# Replacements in an antibody Fv modelled against IscA

The target is the Fe-S cluster assembly iron-binding protein IscA from Thioalkalivibrio.

Target sequence: MTSVSLSDAARDWLAGRSAEMTLRLSARHGCCGGQAGVPVAEPGAPRSKDGYARTQIEGIHVYVAEDMGPGPYRVGLEGFFRWRRLVVEGEMGQAQE

Starting Fv, numbered sequentially along each chain: VH: EVKLVESGGGLVKPGGSLKLSCAASGFTFSDRWMSWVRQSPEKRLEWVAEVKHDGSETYYPDTVTGRFTISRDNAKNILYLEMSSLRSEDTAMYYCTRNPKGRGRYTAINYWGQGTLVTVSA VL: DILLTQSPASLSASVGETVTITCRASENIKVVLAWYQQKQGKSPQLLVYNVNLFYEGVPSRFSGSGSDTQFSLKINTLQPEDFGTYYCQHYYKYPKTFGGGTKLEIK

All structures and outcomes here come from computational prediction, and none is measured in an assay.

1. The mutant carries isoleucine in place of heavy Lys101, leucine in place of light Tyr49 and glycine in place of light Leu53. On the target, the lysine grazes Glu66 and Asp67, the tyrosine rests on Ala53, and the original leucine lies against Thr55 and Val64. The prediction: a far worse binder. No reliable pose emerges, perhaps partly because glycine removes a nonpolar side chain from the target's strands. The starting design remains the running best.

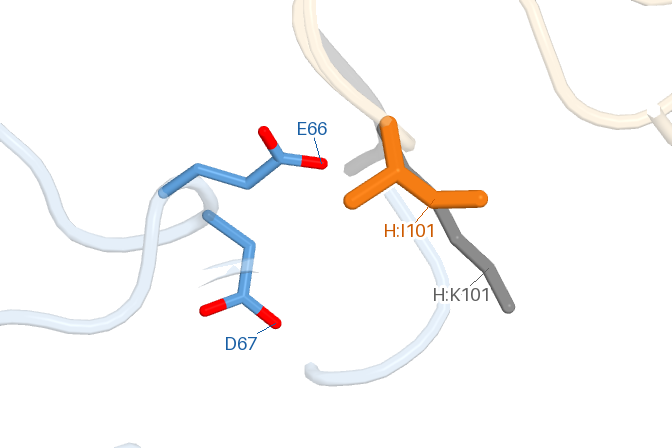
Isoleucine (orange) in place of heavy Lys101 (gray), laid onto the earlier pose beside target Glu66 and Asp67 (blue). Only one of the repeated predictions is pictured each time, with dashes for its possible hydrogen bonds; the text goes by what most predictions agree on, which may be fewer bonds.

2. This mutant has glycine in place of heavy Trp33, lysine in place of heavy Pro100 and phenylalanine in place of heavy Lys101. The tryptophan has no stable contact, the proline meets target Glu66, and the original lysine brushes target Glu66 and Asp67. The replacements leave the predicted hold far looser than that of the running best. The binder cannot be placed with confidence, so contacts offer no explanation.

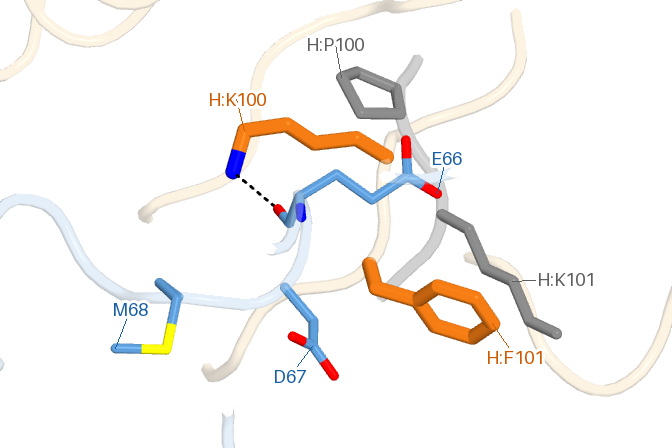
Phenylalanine in place of heavy Lys101 and lysine in place of heavy Pro100, with target Glu66, Asp67 and Met68.

3. The replacements are glutamate in place of both heavy Lys52 and heavy Asn110, and methionine in place of heavy Arg103. The lysine has no consistent partner, the asparagine skims target Glu66, and the arginine lies against target Gly69. Placed in the running best, they shift predicted binding very unfavorably. The pose is uncertain, but a more negative binder may be ill suited to the target's acidic Glu66 and Asp67.

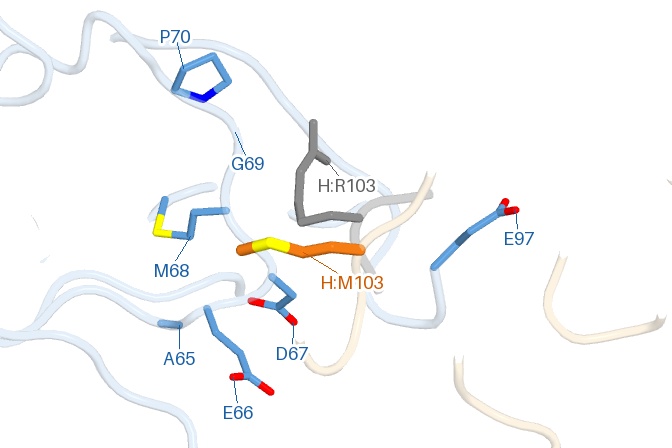
Methionine in place of heavy Arg103, laid onto the earlier pose beside target Ala65 to Pro70.

4. This mutant puts glutamine in place of heavy Pro100, isoleucine in place of light Tyr49 and valine in place of light Phe54. The old residues meet target Glu66, Ala53 and the Arg54 backbone, respectively. Should the binder carry all three, its affinity is expected to hold about steady, and they are not kept. Glutamine hydrogen-bonds to the target Glu66 backbone, while isoleucine and valine retain their predecessors' partners. Heavy Lys101 and light Glu56 also gain contacts, without evident benefit. Valine may be tolerated because the hydrogen bond to target Arg54 joins two backbones.

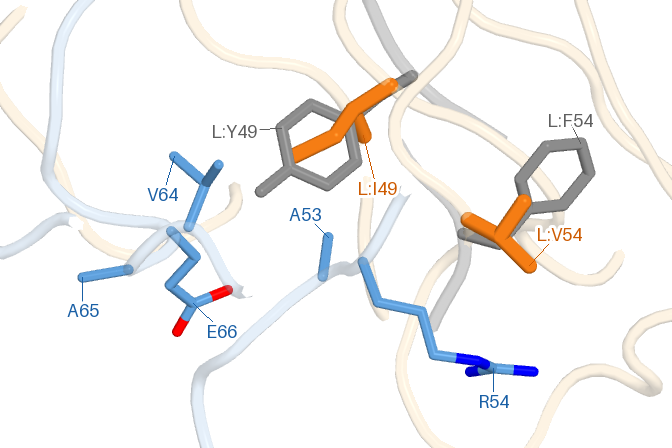
Isoleucine in place of light Tyr49 and valine in place of light Phe54, with target Ala53 and Arg54.

5. The mutant has lysine in place of heavy Pro100, tyrosine in place of heavy Gly102 and arginine in place of light Lys30. The proline contacts target Glu66, the glycine grazes target Asp67, and the original lysine has no stable contact. In the prediction it looks like a better binder, and it becomes the running best. The new lysine lies along target Glu66 and hydrogen-bonds to its backbone, tyrosine covers target Met68 and Gly69, and arginine reaches target Met1. This broader packing may outweigh a lost salt bridge between heavy Arg32 and target Glu66, though no single replacement can be credited.

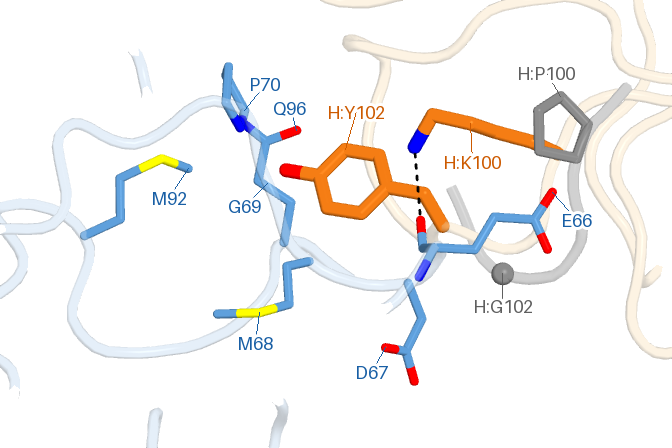
Tyrosine in place of heavy Gly102 and lysine in place of heavy Pro100, with target Glu66 to Pro70.

6. The light chain takes glutamine in place of Tyr49 and methionine in place of both Leu53 and Tyr55. The old residues contact, in order, target Ala53, target Thr55 and Val64, and target Glu66. Computed for this mutant: much weaker binding. No dependable pose results; flexible side chains may support this surface less well than the rings and branched leucine.

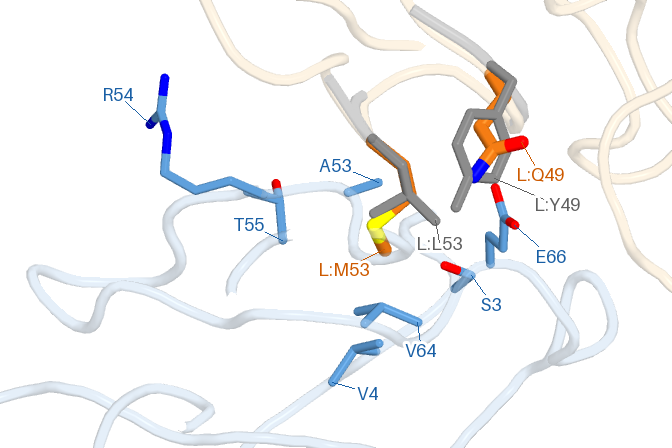
Methionine in place of light Leu53 and glutamine in place of light Tyr49, with target Ala53, Thr55 and Val64.

7. This mutant carries phenylalanine in place of heavy Arg103, proline in place of heavy Tyr106 and serine in place of light Val32. In the running best, the arginine hydrogen-bonds to the target Gln35 backbone, and the other two press against target Pro70. The prediction: a much worse binder. Phenylalanine meets target Ala36, but the new proline and serine make no lasting contact. Losing the hydrogen bond and the nonpolar packing around target Pro70 is a plausible cause.

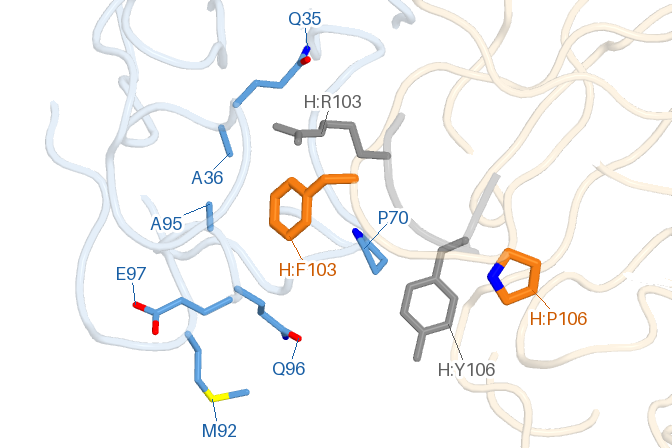
Phenylalanine in place of heavy Arg103 and proline in place of heavy Tyr106, with target Gln35, Ala36 and Pro70.

8. The replacements are proline in place of both heavy Lys101 and light Tyr55, and isoleucine in place of light Leu53. The lysine touches target Asp67 and shares a backbone hydrogen bond with it, the tyrosine meets target Glu66, and the leucine covers target Thr55 and Val64. Together they leave the modelled hold tighter, and this mutant becomes the running best. Heavy Pro101 rests on target Glu66 and Asp67, light Ile53 sits on target Ala53 and Val64, and light Pro55 only brushes target Ala53. Heavy Tyr102 gains target Asp67, while heavy Lys100 loses its packing against target Glu66. The prolines may stiffen their loops in a suitable shape, but the three effects cannot be separated.

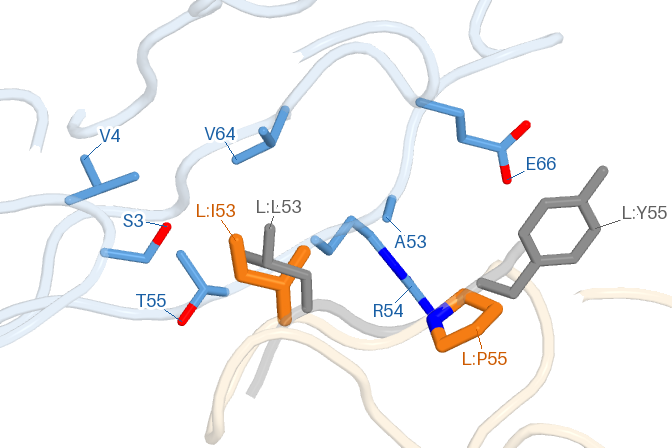
Isoleucine in place of light Leu53 and proline in place of light Tyr55, with target Ala53, Thr55, Val64 and Glu66.

9. The mutant has tyrosine in place of heavy Lys100, aspartate in place of light Asn50 and leucine in place of light Phe54. The lysine and phenylalanine hydrogen-bond to the target backbone at Glu66 and Arg54, respectively, and the asparagine contacts target Pro70. In the running best, these replacements shift computed binding sharply for the worse. No pose is trustworthy; a charge beside nonpolar target Pro70 is one possible cost.

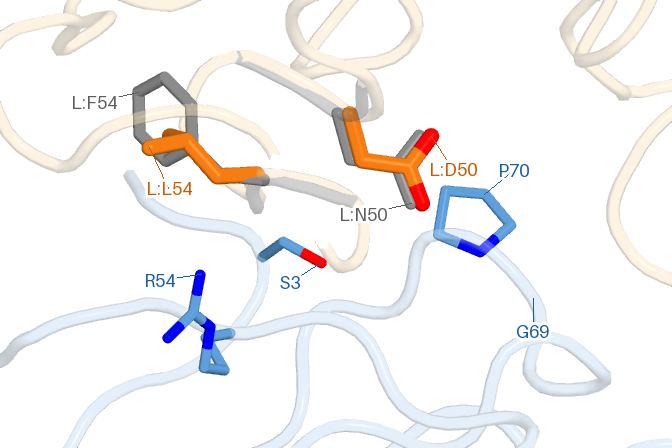
Aspartate in place of light Asn50 and leucine in place of light Phe54, laid onto the earlier pose beside target Arg54 and Pro70.

10. This mutant puts lysine in place of heavy Pro101, tyrosine in place of light Val31 and leucine in place of light Pro55. On the target, the heavy proline contacts Glu66 and Asp67, the valine covers Met1 to Ser3, and the light proline skims Ala53. Should the binder carry them, its predicted affinity will fall steeply. Tyrosine keeps the valine's partners and adds packing and a backbone hydrogen bond at target Pro70. However, lysine retains only target Asp67, leucine makes only glancing contact, and heavy Tyr102, light Arg30 and light Val32 lose contacts. The larger ring may crowd its neighbors.

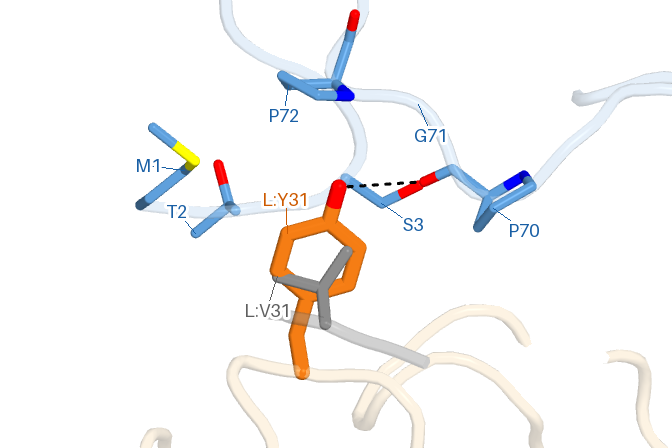
Tyrosine in place of light Val31, with target Met1 to Ser3 and Pro70 to Pro72.

11. The mutant carries isoleucine in place of heavy Pro101, lysine in place of light Tyr49 and tryptophan in place of light Phe54. The proline meets target Glu66 and Asp67, the tyrosine target Ala53, and the phenylalanine the target Arg54 backbone. As modelled, it looks like a far worse binder than the running best. Its placement is uncertain, though burying lysine against target Ala53 could be costly.

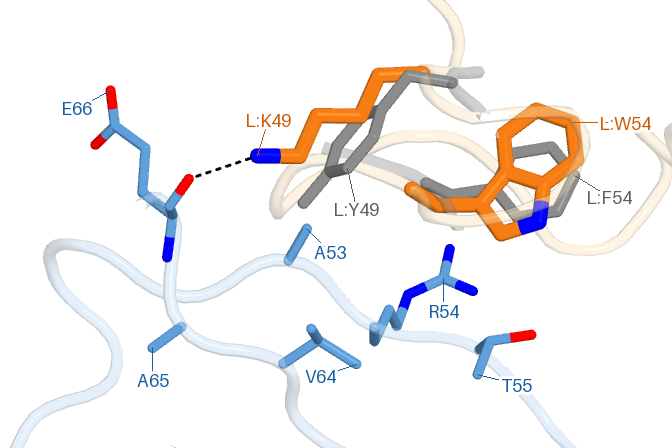
Lysine in place of light Tyr49 and tryptophan in place of light Phe54, with target Ala53 to Thr55.

12. The replacements are alanine in place of heavy Lys100, glycine in place of heavy Tyr102 and asparagine in place of light Val31. On the target, the lysine hydrogen-bonds to the Glu66 backbone, the tyrosine spans Asp67 to Gly69, and the valine covers Met1 to Ser3. Computed for this mutant: far weaker binding. The pose shifts, alanine disengages and glycine scarcely reaches the target. Asparagine hydrogen-bonds to target Ser3 and the Pro70 backbone, but these and other new contacts apparently cannot offset the loosened grip on the target loop.

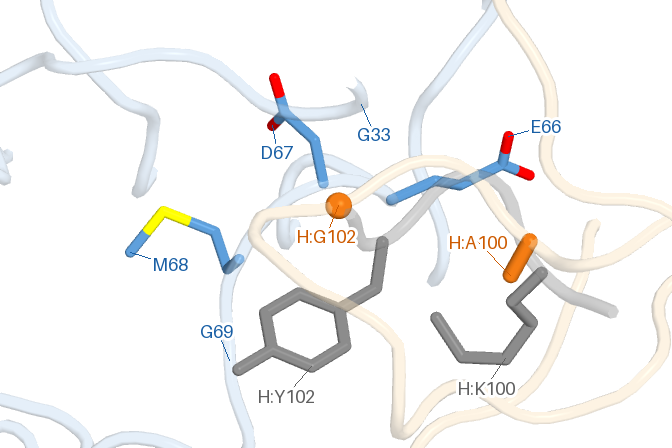
Glycine in place of heavy Tyr102 and alanine in place of heavy Lys100, with target Glu66 to Gly69.

13. This mutant has threonine in place of heavy Tyr102, glutamine in place of light Val32 and arginine in place of light Ile53. The tyrosine lies across target Asp67 to Gly69, the valine against target Pro70, and the isoleucine on target Ala53 and Val64. The prediction: a far worse binder. No convincing pose is found, possibly because polar or charged side chains suit these packing sites poorly.

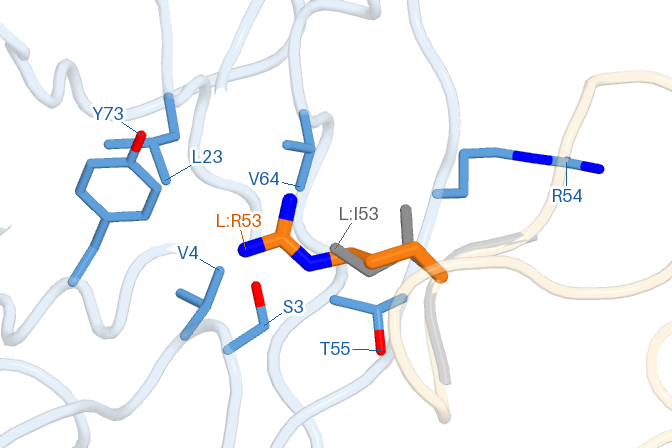
Arginine in place of light Ile53, laid onto the earlier pose beside target Arg54, Thr55 and Val64.

14. The mutant carries lysine in place of heavy Arg103, valine in place of light Ile53 and leucine in place of light Phe54. The arginine sits near like-charged target Arg28, the isoleucine contacts target Ala53 and Val64, and the phenylalanine pairs backbones with target Arg54. The replacements leave the predicted hold much looser. Leucine keeps the backbone bond, lysine finds no stable partner, and valine only skims the target, suggesting that it is too short for this site.

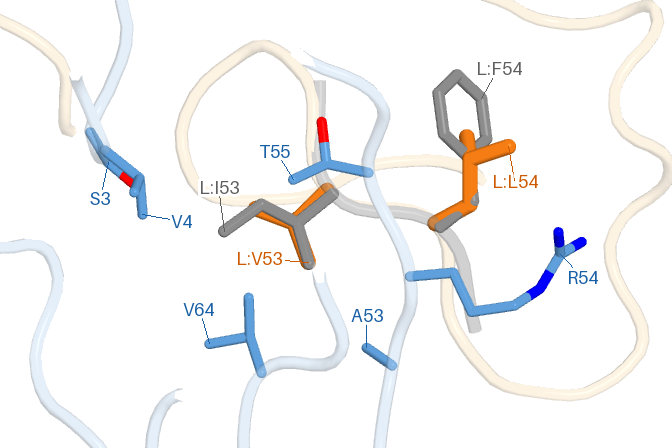
Valine in place of light Ile53 and leucine in place of light Phe54, with target Ala53, Arg54 and Val64.

15. This mutant puts alanine in place of heavy Tyr102, lysine in place of heavy Arg103 and phenylalanine in place of light Arg30. The tyrosine covers target Asp67 to Gly69, the heavy arginine lies near target Arg28, and the light arginine contacts target Met1. Placed in the running best, they shift predicted binding very unfavorably. Phenylalanine retains target Met1, but alanine merely grazes target Asp67, as lysine does target Ala36 and Glu97. Loss of the tyrosine's packing probably contributes.

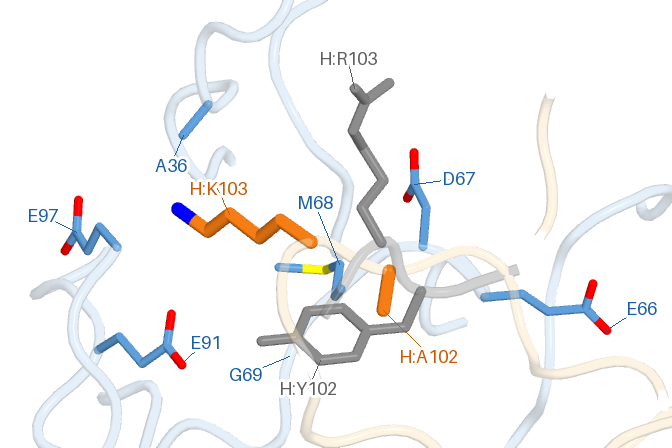
Alanine in place of heavy Tyr102 and lysine in place of heavy Arg103, with target Ala36, Glu66 to Gly69 and Glu97.

The overall best is mutant 8, which also carries the replacements of mutant 5. It is predicted to bind far better than the starting design, with a confidently modelled interface.

Final sequence: VH: EVKLVESGGGLVKPGGSLKLSCAASGFTFSDRWMSWVRQSPEKRLEWVAEVKHDGSETYYPDTVTGRFTISRDNAKNILYLEMSSLRSEDTAMYYCTRNKPYRGRYTAINYWGQGTLVTVSA VL: DILLTQSPASLSASVGETVTITCRASENIRVVLAWYQQKQGKSPQLLVYNVNIFPEGVPSRFSGSGSDTQFSLKINTLQPEDFGTYYCQHYYKYPKTFGGGTKLEIK

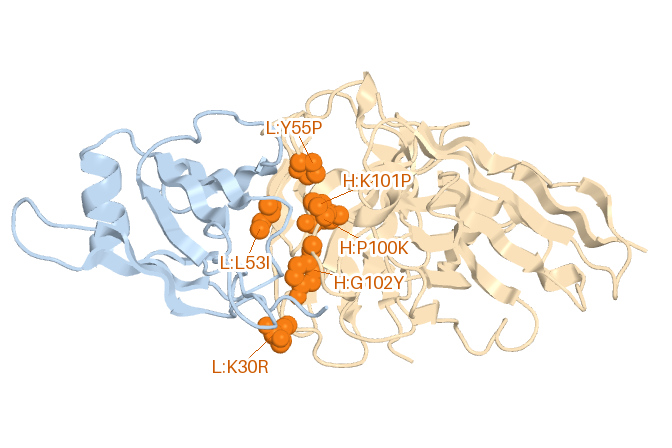
The final complex, with the target pale blue, the binder pale orange and side chains that differ from the start as orange spheres.

The predictions favor a binder that covers the target's Glu66 to Pro70 loop, nearby strands and N terminus together, although grouped replacements make each preference an inference. On the loop, they favor a hydrogen-bond donor at heavy 100 (lysine), proline at heavy 101 and a broad ring at heavy 102 (tyrosine), with uncharged light Val32 and Asn50 against target Pro70. On the strands, they favor isoleucine or leucine at light 53, tyrosine or possibly isoleucine at light 49, and backbone hydrogen bonds at light 52 and 54. Light Arg30, Ser67 and the compact Val31 cover the N terminus.

The predictions disfavor mutants that shrink heavy 102, shorten or charge light 53, make light 32 polar, or put charge at light 49 or 50. Every mutant replacing heavy Arg103 also fares worse, although its final contacts do not explain why. Extra hydrogen bonds appear to be a poor trade when existing packing is lost.